# Mutating a minibinder against tRNA-specific adenosine deaminase

The target is tRNA-specific adenosine deaminase: MREARKIIATGTNEREAKSDPTAHAEIVALRKAATDGWRLDNHTLVVTLEPCAMCAGAIAQARISKVIFGAWDEKAGAAGSVWDVLRDPRAIHRVEVESGVLQEECAALLSDFFRSGQ

The starting binder is: SRRLRIRLRLRLPARDENGELEPVEVEVDLEIDLDEEEAVEEVEVTSPDGSRTFSVLGFRVGNNILIIITDENDEVVGLVLIGPDPMVIIFPQ

A model of the two together, with the target as the first chain:
């Protein structure tokens, strides 16, 4: 039986806002999510852009069960583009990964509505 | 107005009665409150023939909006990002 989805944390890049070179969206969200203990097993992390190596390592350390990302990051991606940290068989934790789910056509339509000053 | 209306036409994966992939086109219509820092809206949409149901979850954090579409099996089948920066959400399975 399907229940309403509860979001426990969100994150965006805060490197400039907090003068923190590691405050990628994933790091910010992981830190917000860990409120009663550090483990996030049985949690899914959805990110719009493929995690870099730092964030992939943090995701594994947090014991996230599944990562879904929209767009590949050919320059820095660590879920298959430059390297694959999340699925390395030597990793301390196995993460399920889904990729490439971003709907680019729909973003254009939303931009048109937003600009119309609704 | 401090509300953003989002209307999308999406082609989402679905399976027919024989288990074969048969994408369906659905229309998503959300309104998101721009006066809330972490506005969350959820609607249910149905395929044109009425046979498939999707859950559409939209949330806004700052100037970013992420829309997540899940099918009847709680599998994410679509993502839409509106905004300048990568965005992350975390939820229990």
């Amino acid at each position: 039986m399907r229940e309403a989805r509860k979001i426990i944390a969100t994150g965006t890049n805060e490197r400039e806002a907090k003068s923190d070179p590691t405050a990628h969206a994933e790091i910010v969200a992981l830190r917000k999510a860990a409120t009663d203990g550090w483990r996030l097993d049985n949690h899914t992390l959805v990110v719009t852009l493929e995690p870099c190596a730092m964030c992939a390592g943090a995701i594994a350390q947090a014991r996230i069960s599944k990562v879904i990302f929209g767009a590949w990051d050919e320059k820095a991606g660590a879920a298959g583009s430059v390297w694959d940290v999340l699925r390395d068989p030597r990793a301390i934790h196995r993460v399920e990964v889904e990729s490439g789910v971003l709907q680019e056509e729909c973003a254009a339509l939303l931009s048109d509505f937003f600009r119309s000053g609704q | 107005s401090r509300r953003l209306r989002i209307r999308l036409r999406l082609r989402l994966p679905a399976r027919d009665e024989n288990g074969e992939l048969e994408p369906v086109e659905v229309e998503v219509d959300l309104e998101i409150d721009l006066d809330e820092e972490e506005a969350v809206e959820e609607v249910e949409v149905t395929s044109p023939d009425g046979s498939r149901t999707f859950s559409v979850l939209g949330f806004r954090v700052g100037n970013n909006i992420l829309i997540i579409i899940t099918d009847e099996n709680d599998e994410v089948v679509g993502l839409v990002l509106i905004g300048p920066d990568p965005m992350v959400i975390i939820f229990p399975q």

All structures and effects described here are computed predictions, and real binding may differ.

Candidate 1. Predicted binding by the p.Val61Leu, p.Ile90Thr variant trails that of the starting design, which remains the template for further mutations. Binder Ile90, in strand 7, rests against target Ile8, Ala9, Ala29, Leu30, His43 and Leu45. Threonine keeps the backbone pairing and adds a hydrogen bond to target Ala9, but packs only against Leu45. A small polar side chain probably suits this greasy pocket poorly, although binder Leu61 also loosens contact with target Thr10 and may share the blame.

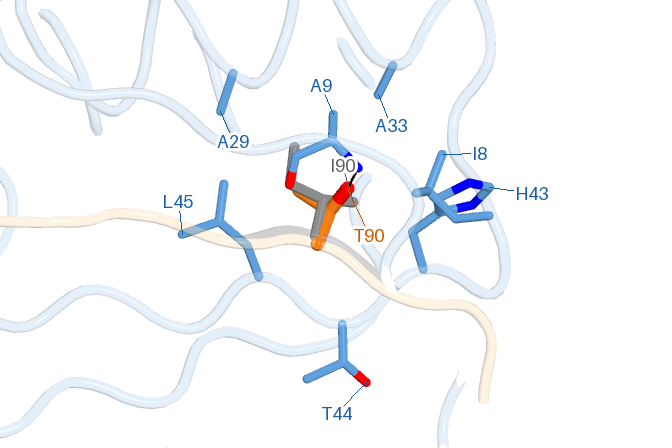
Binder p.Ile90Thr near target Ile8, Ala29 and Leu45, with the old side chain gray, the new one orange and target residues blue. Only one of the repeated predictions is pictured each time, with dashes for its possible hydrogen bonds; only those that persist from model to model count as bonds in the text.

Candidate 2. Think of p.Leu8Ile as neutral for predicted binding. Binder Leu8, in strand 1, only grazes target Cys106, and isoleucine makes no lasting contact, so there seems little to lose.

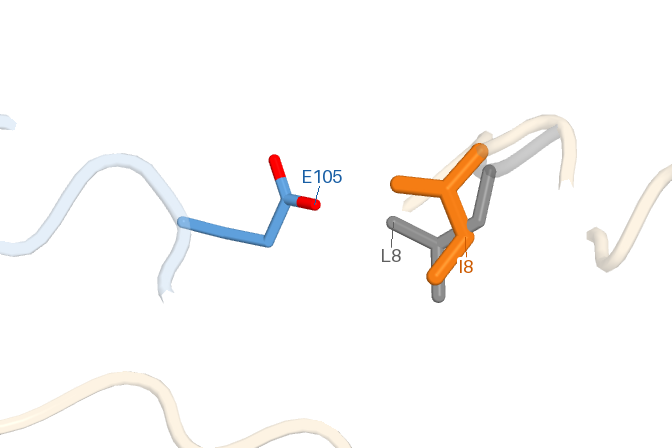
Binder p.Leu8Ile near target Glu105, with the old binder overlaid on the new pose.

Candidate 3. For p.Phe91Leu with p.Pro92Glu, the predicted verdict is an equivalent binder. In strand 7, binder Leu91 trades the ring's contacts with target Arg5, Thr44 and Val46 for Ile7, while keeping its backbone bond to Thr44. Binder Glu92 adds a backbone bond to target Lys6. Gains and losses may cancel, and neither mutation is kept.

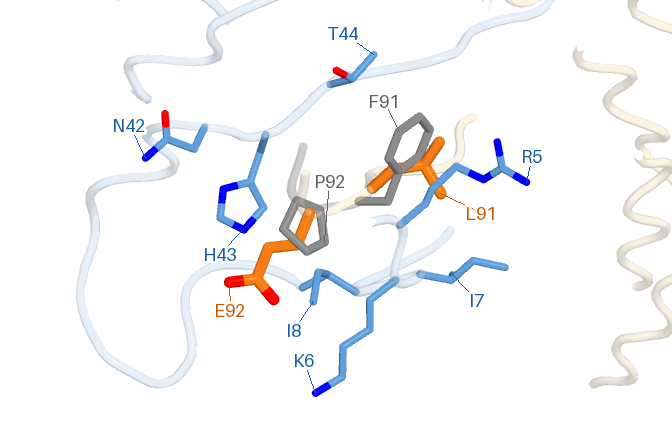
Binder p.Phe91Leu and p.Pro92Glu beside target Lys6, Ile7, His43 and Thr44.

Candidate 4. What p.Leu79Lys does to predicted binding is reduce it sharply. Binder Leu79, in strand 6, nestles against target Val46, Val101 and Leu102 and pairs its backbone with Val101 and Gln103. With lysine, the binder cannot be placed reliably. The likely cause is the cost of burying a charge among hydrophobic side chains, and the template keeps its leucine.

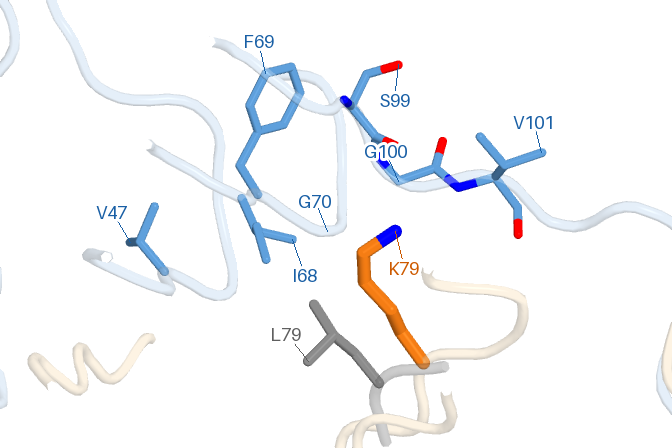
Binder p.Leu79Lys near target Ile68, Phe69 and Val101.

Candidate 5. Modelled binding by the p.Glu38Lys variant resembles that of the template. Binder Glu38, in strand 3, only brushes target Thr10. Lysine brings a like charge near target Lys32, but flexible side chains may ease the repulsion.

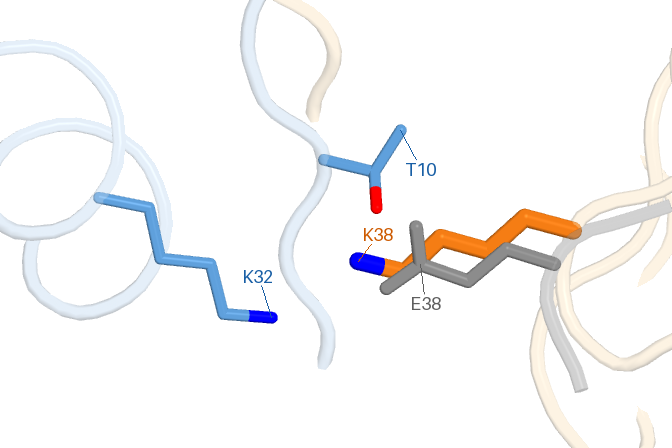
Binder p.Glu38Lys with target Thr10 and Lys32.

Candidate 6. Think of p.Ile6Leu as a neutral mutation for computed binding. Binder Ile6, in strand 1, has no stable partner, and leucine just reaches target Leu110, apparently too lightly to matter.

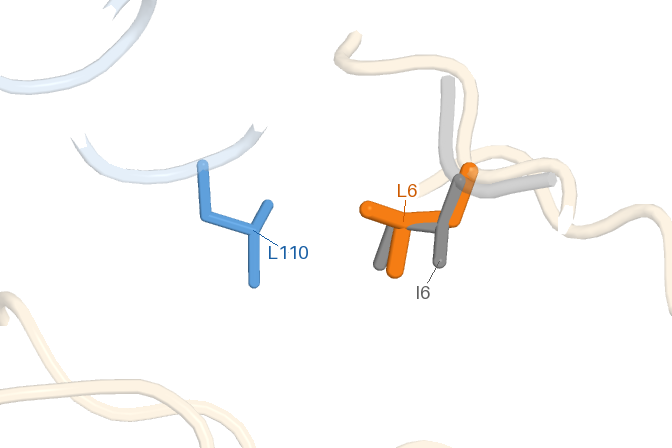
Binder p.Ile6Leu near target Leu110, with the old binder superimposed on the new pose.

Candidate 7. For p.Val61Ile with p.Gln93Val, the computed verdict is an equivalent binder. Binder Ile61 leans on target Thr10 as valine does. At the binder's C terminus, Val93 retains the backbone bond and packing with target Asn42 and adds His43. A backbone bond needs no particular side chain, which may explain the tolerance.

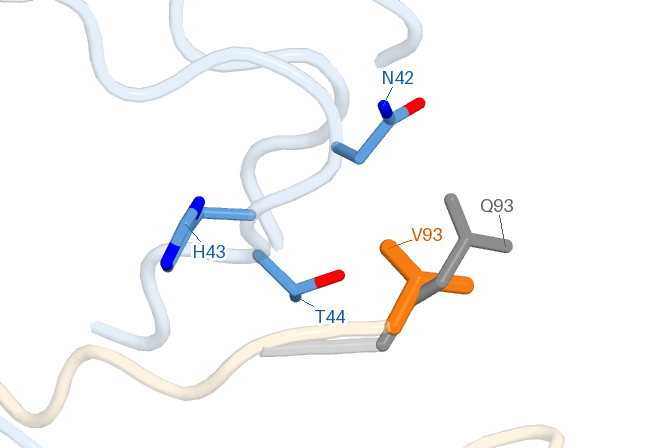
Binder p.Gln93Val beside target Asn42, His43 and Thr44.

Candidate 8. What p.Ile32Val and p.Phe91Leu together do to expected binding is essentially nothing. Binder position 32 makes no steady contact with either side chain. Binder Leu91 again turns to target Ile7, while binder Phe59 loses target Thr10 and binder Asp74 loses its salt bridge to target Arg5. The template is still the starting design.

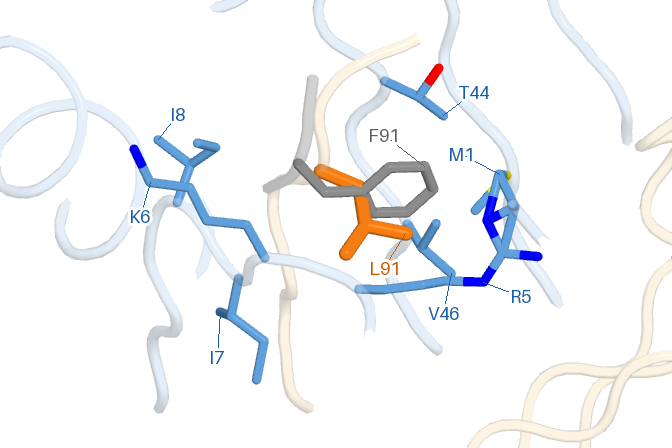
Binder p.Phe91Leu among target Arg5, Ile7, Thr44 and Val46.

Candidate 9. Predicted binding by the p.Thr70Phe variant surpasses that of the template. Binder Thr70, in strand 5, hydrogen-bonds to target Arg2, whereas phenylalanine lies against target Arg5. An aromatic ring suits arginine's long chain and flat charged tip, and this plausibly outweighs the lost bond. Binder Leu66 also gains contact with target Thr48. This candidate becomes the template.

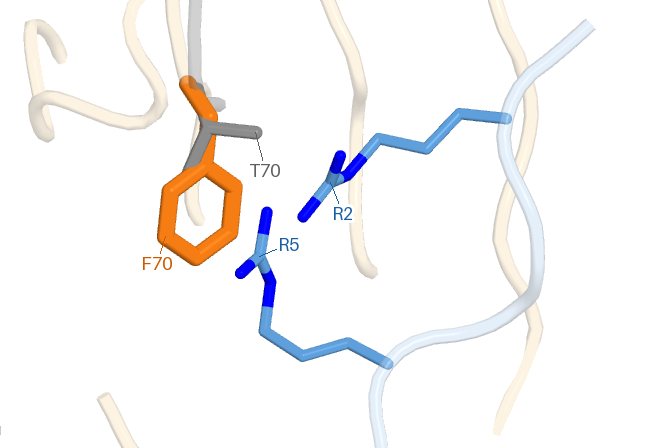
Binder p.Thr70Phe with target Arg2 and Arg5.

Candidate 10. Think of p.Glu44Phe with p.Ile82Leu as neutral for modelled binding. Binder position 44 goes from skimming target Met1 to packing against Arg2, and binder Leu82 preserves isoleucine's contact with target Leu110. Placing a ring beside an arginine is evidently no guarantee of a gain, and neither mutation is kept.

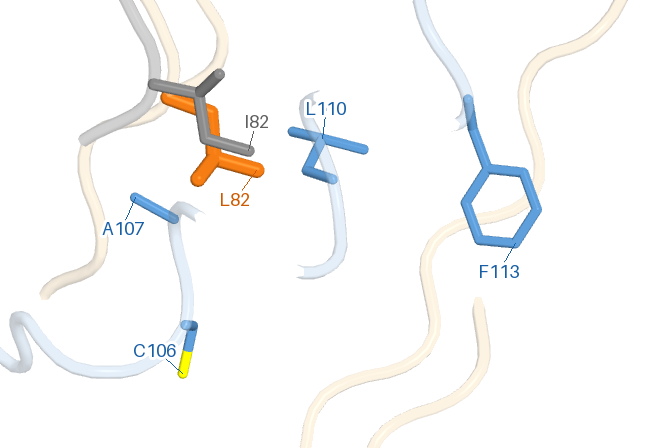
Binder p.Ile82Leu near target Cys106, Leu110 and Phe113.

Candidate 11. For p.Phe59Val with p.Phe91Leu, the predicted verdict is a greatly improved binder. In the template, binder Phe59, in strand 4, touches target Thr10, and binder Phe91 touches target Thr44 and Val46. Both smaller replacements settle against target Ile7, as does binder Val40, while binder Glu38 and Val61 engage target Thr10. Removing both rings may let the binder's sheet fit more snugly here. Leu91 brings no net gain in candidates 3 and 8, but Val59 is never tested alone, so the credit stays with the pair. Both enter the template.

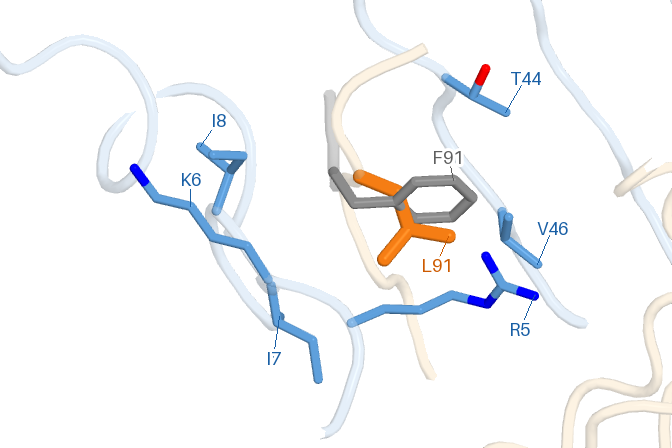
Binder p.Phe91Leu beside target Ile7, Thr44 and Val46.

Candidate 12. What p.Ile6Lys does to computed binding is next to nothing. Unlike isoleucine, binder Lys6 reaches target Phe113. Its charge can presumably stay in water at this peripheral site, but the added contact brings no clear benefit.

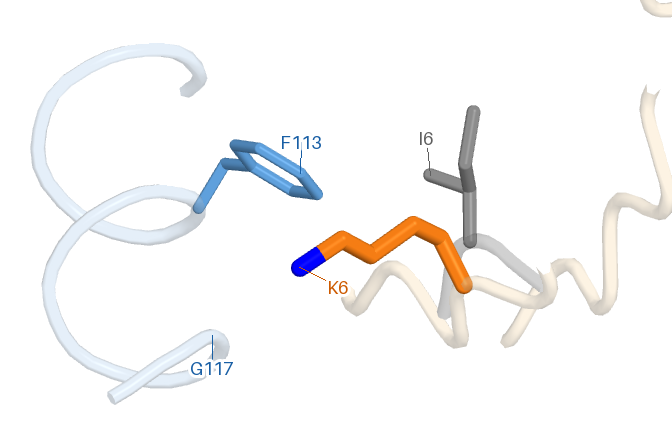
Binder p.Ile6Lys near target Phe113 and Gly117, with the old binder overlaid on the new pose.

Candidate 13. Expected binding by the p.Asp74Leu, p.Val88Lys variant falls far behind that of the template. Binder Asp74, in a loop, forms a salt bridge with target Arg5. Binder Val88, in strand 7, sits among target Ala25, Glu26, Ala29, Leu45 and Val47. The variant yields no trustworthy arrangement of the complex. A long, charged lysine probably cannot fit this mostly nonpolar pocket, though removing the aspartate may contribute. Both mutations are dropped.

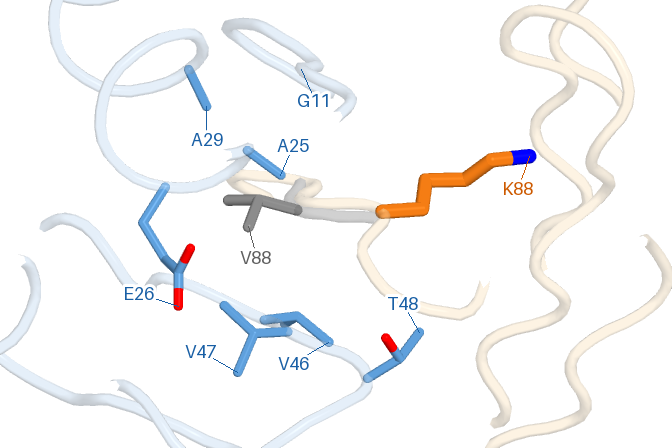
Binder p.Val88Lys among target Ala25, Glu26, Ala29 and Val47.

Candidate 14. Think of p.Arg5Met as leaving predicted binding about level. The binder's own Arg5, in strand 1, scarcely meets target Ser111, and methionine finds no regular partner, suggesting that this charge adds little.

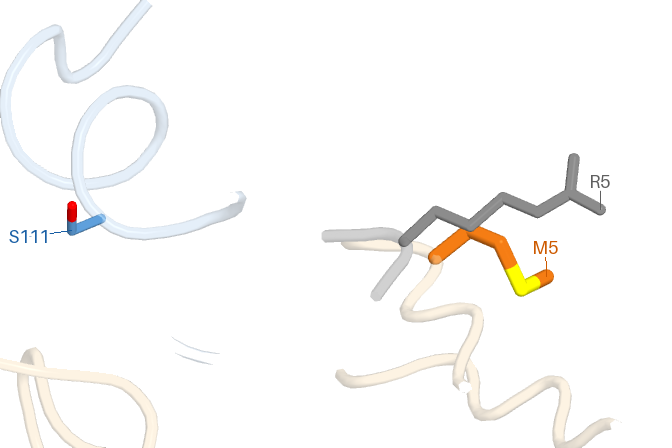
Binder p.Arg5Met near target Ser111.

Candidate 15. For p.Ser1Arg with p.Glu75Lys, the modelled verdict is an equivalent binder. The binder's first residue loses a faint contact with target Gln118. Binder Glu75, in a loop, forms a salt bridge with target Lys66 but also lies near target Glu98. Lysine removes both the attraction and that repulsion, which may offset each other.

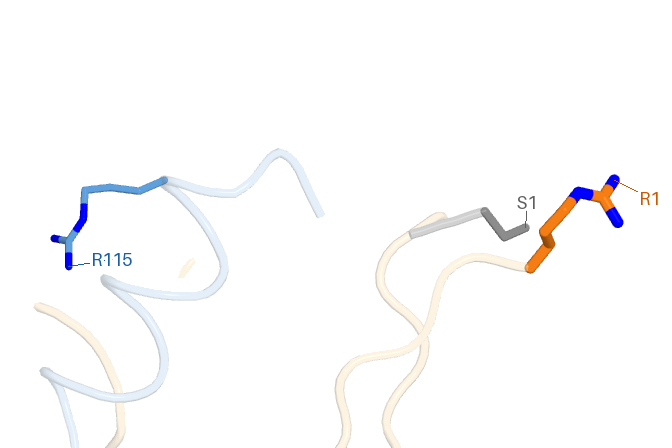
Binder p.Ser1Arg near target Arg115.

Candidate 16. What p.Pro86Asn does to expected binding is negligible. Binder Pro86, in the loop before strand 7, lightly touches target residues including Ala25 and Thr48. Asparagine hydrogen-bonds to target Thr48 and the Leu49 backbone, but these bonds may only replace those it would make with water.

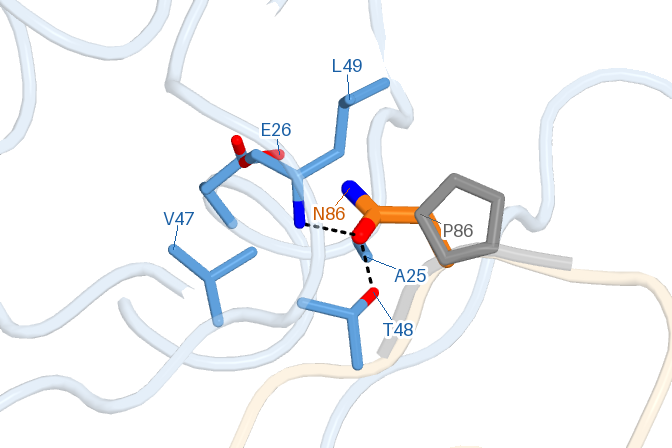
Binder p.Pro86Asn beside target Ala25, Thr48 and Leu49.

Candidate 17. Computed binding by the p.Glu75Ala variant is close to that of the template. Alanine leaves this binder position without a steady contact, giving up both the bridge to target Lys66 and the unfavorable approach to target Glu98. As in candidate 15, the glutamate's net contribution appears small.

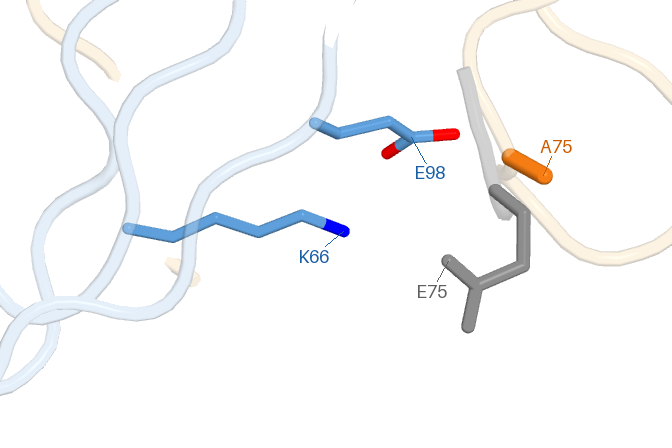
Binder p.Glu75Ala with target Lys66 and Glu98.

Candidate 18. Think of p.Glu42Ser with p.Pro86Val as neutral for predicted binding. In binder strand 3, serine gives up glutamate's salt bridge, hydrogen bond and packing with target Arg5. Binder Val86 makes firmer contact than proline, against target Ala25 and Leu49. The changes may balance, or each may matter little, and the template remains candidate 11.

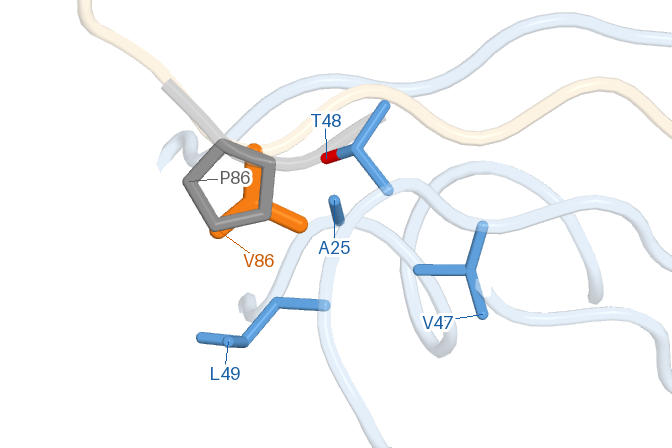
Binder p.Pro86Val near target Ala25, Val47 and Leu49.

Candidate 19. For p.Leu81His, the predicted verdict is an improved binder. In binder strand 6, both leucine and histidine rest against target Thr48. Elsewhere, binder Leu4 gains target Phe114, and binder Met87 gains target Thr12. A polar ring may better suit threonine's hydroxyl, but the local contacts do not explain the gain. The mutation is kept.

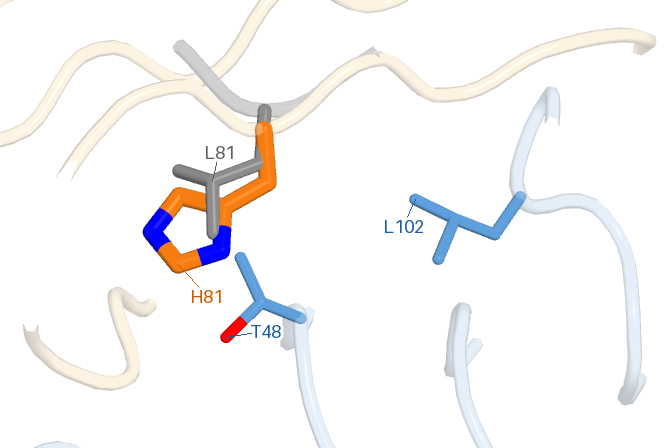
Binder p.Leu81His with target Thr48 and Leu102.

The best design overall is candidate 19, which carries p.Phe59Val, p.Thr70Phe, p.Leu81His and p.Phe91Leu and is predicted to bind far better than the start. Its sequence is: SRRLRIRLRLRLPARDENGELEPVEVEVDLEIDLDEEEAVEEVEVTSPDGSRTFSVLGVRVGNNILIIIFDENDEVVGLVHIGPDPMVIILPQ

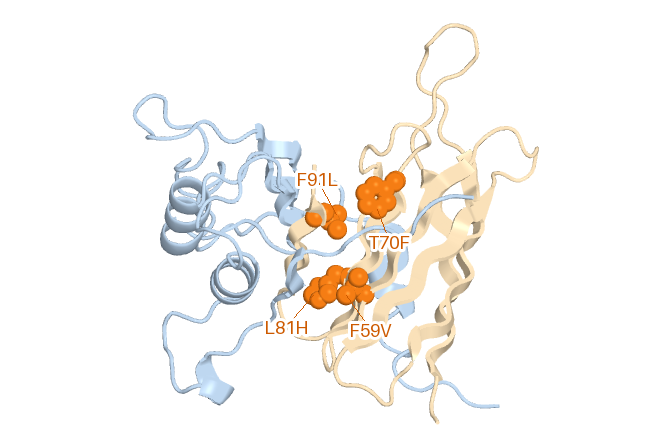
The whole final complex, with the target pale blue, the binder pale orange and side chains that differ from the start as orange spheres.

Against this target, the predictions favor backbone pairing supported by well-fitted hydrophobic side chains. Binder residues 87 to 93 run between the target segments Ile8 to Gly11 and Asn42 to Thr48, while binder Leu79 pairs with target Val101 and Gln103. Binder Leu79, Val88 and Ile90 appear to be the anchors and are best left aliphatic. Around them, the predictions favor an aromatic ring at binder position 70 against target Arg5, valine and leucine together at binder positions 59 and 91 near target Ile7, and histidine at binder position 81 beside target Thr48.

They disfavor lysine at binder position 79 and, judging from paired mutations, lysine at 88 and threonine at 90. Adding peripheral contacts or changing charges at binder positions such as 5, 6, 38, 75 and 86 makes little predicted difference.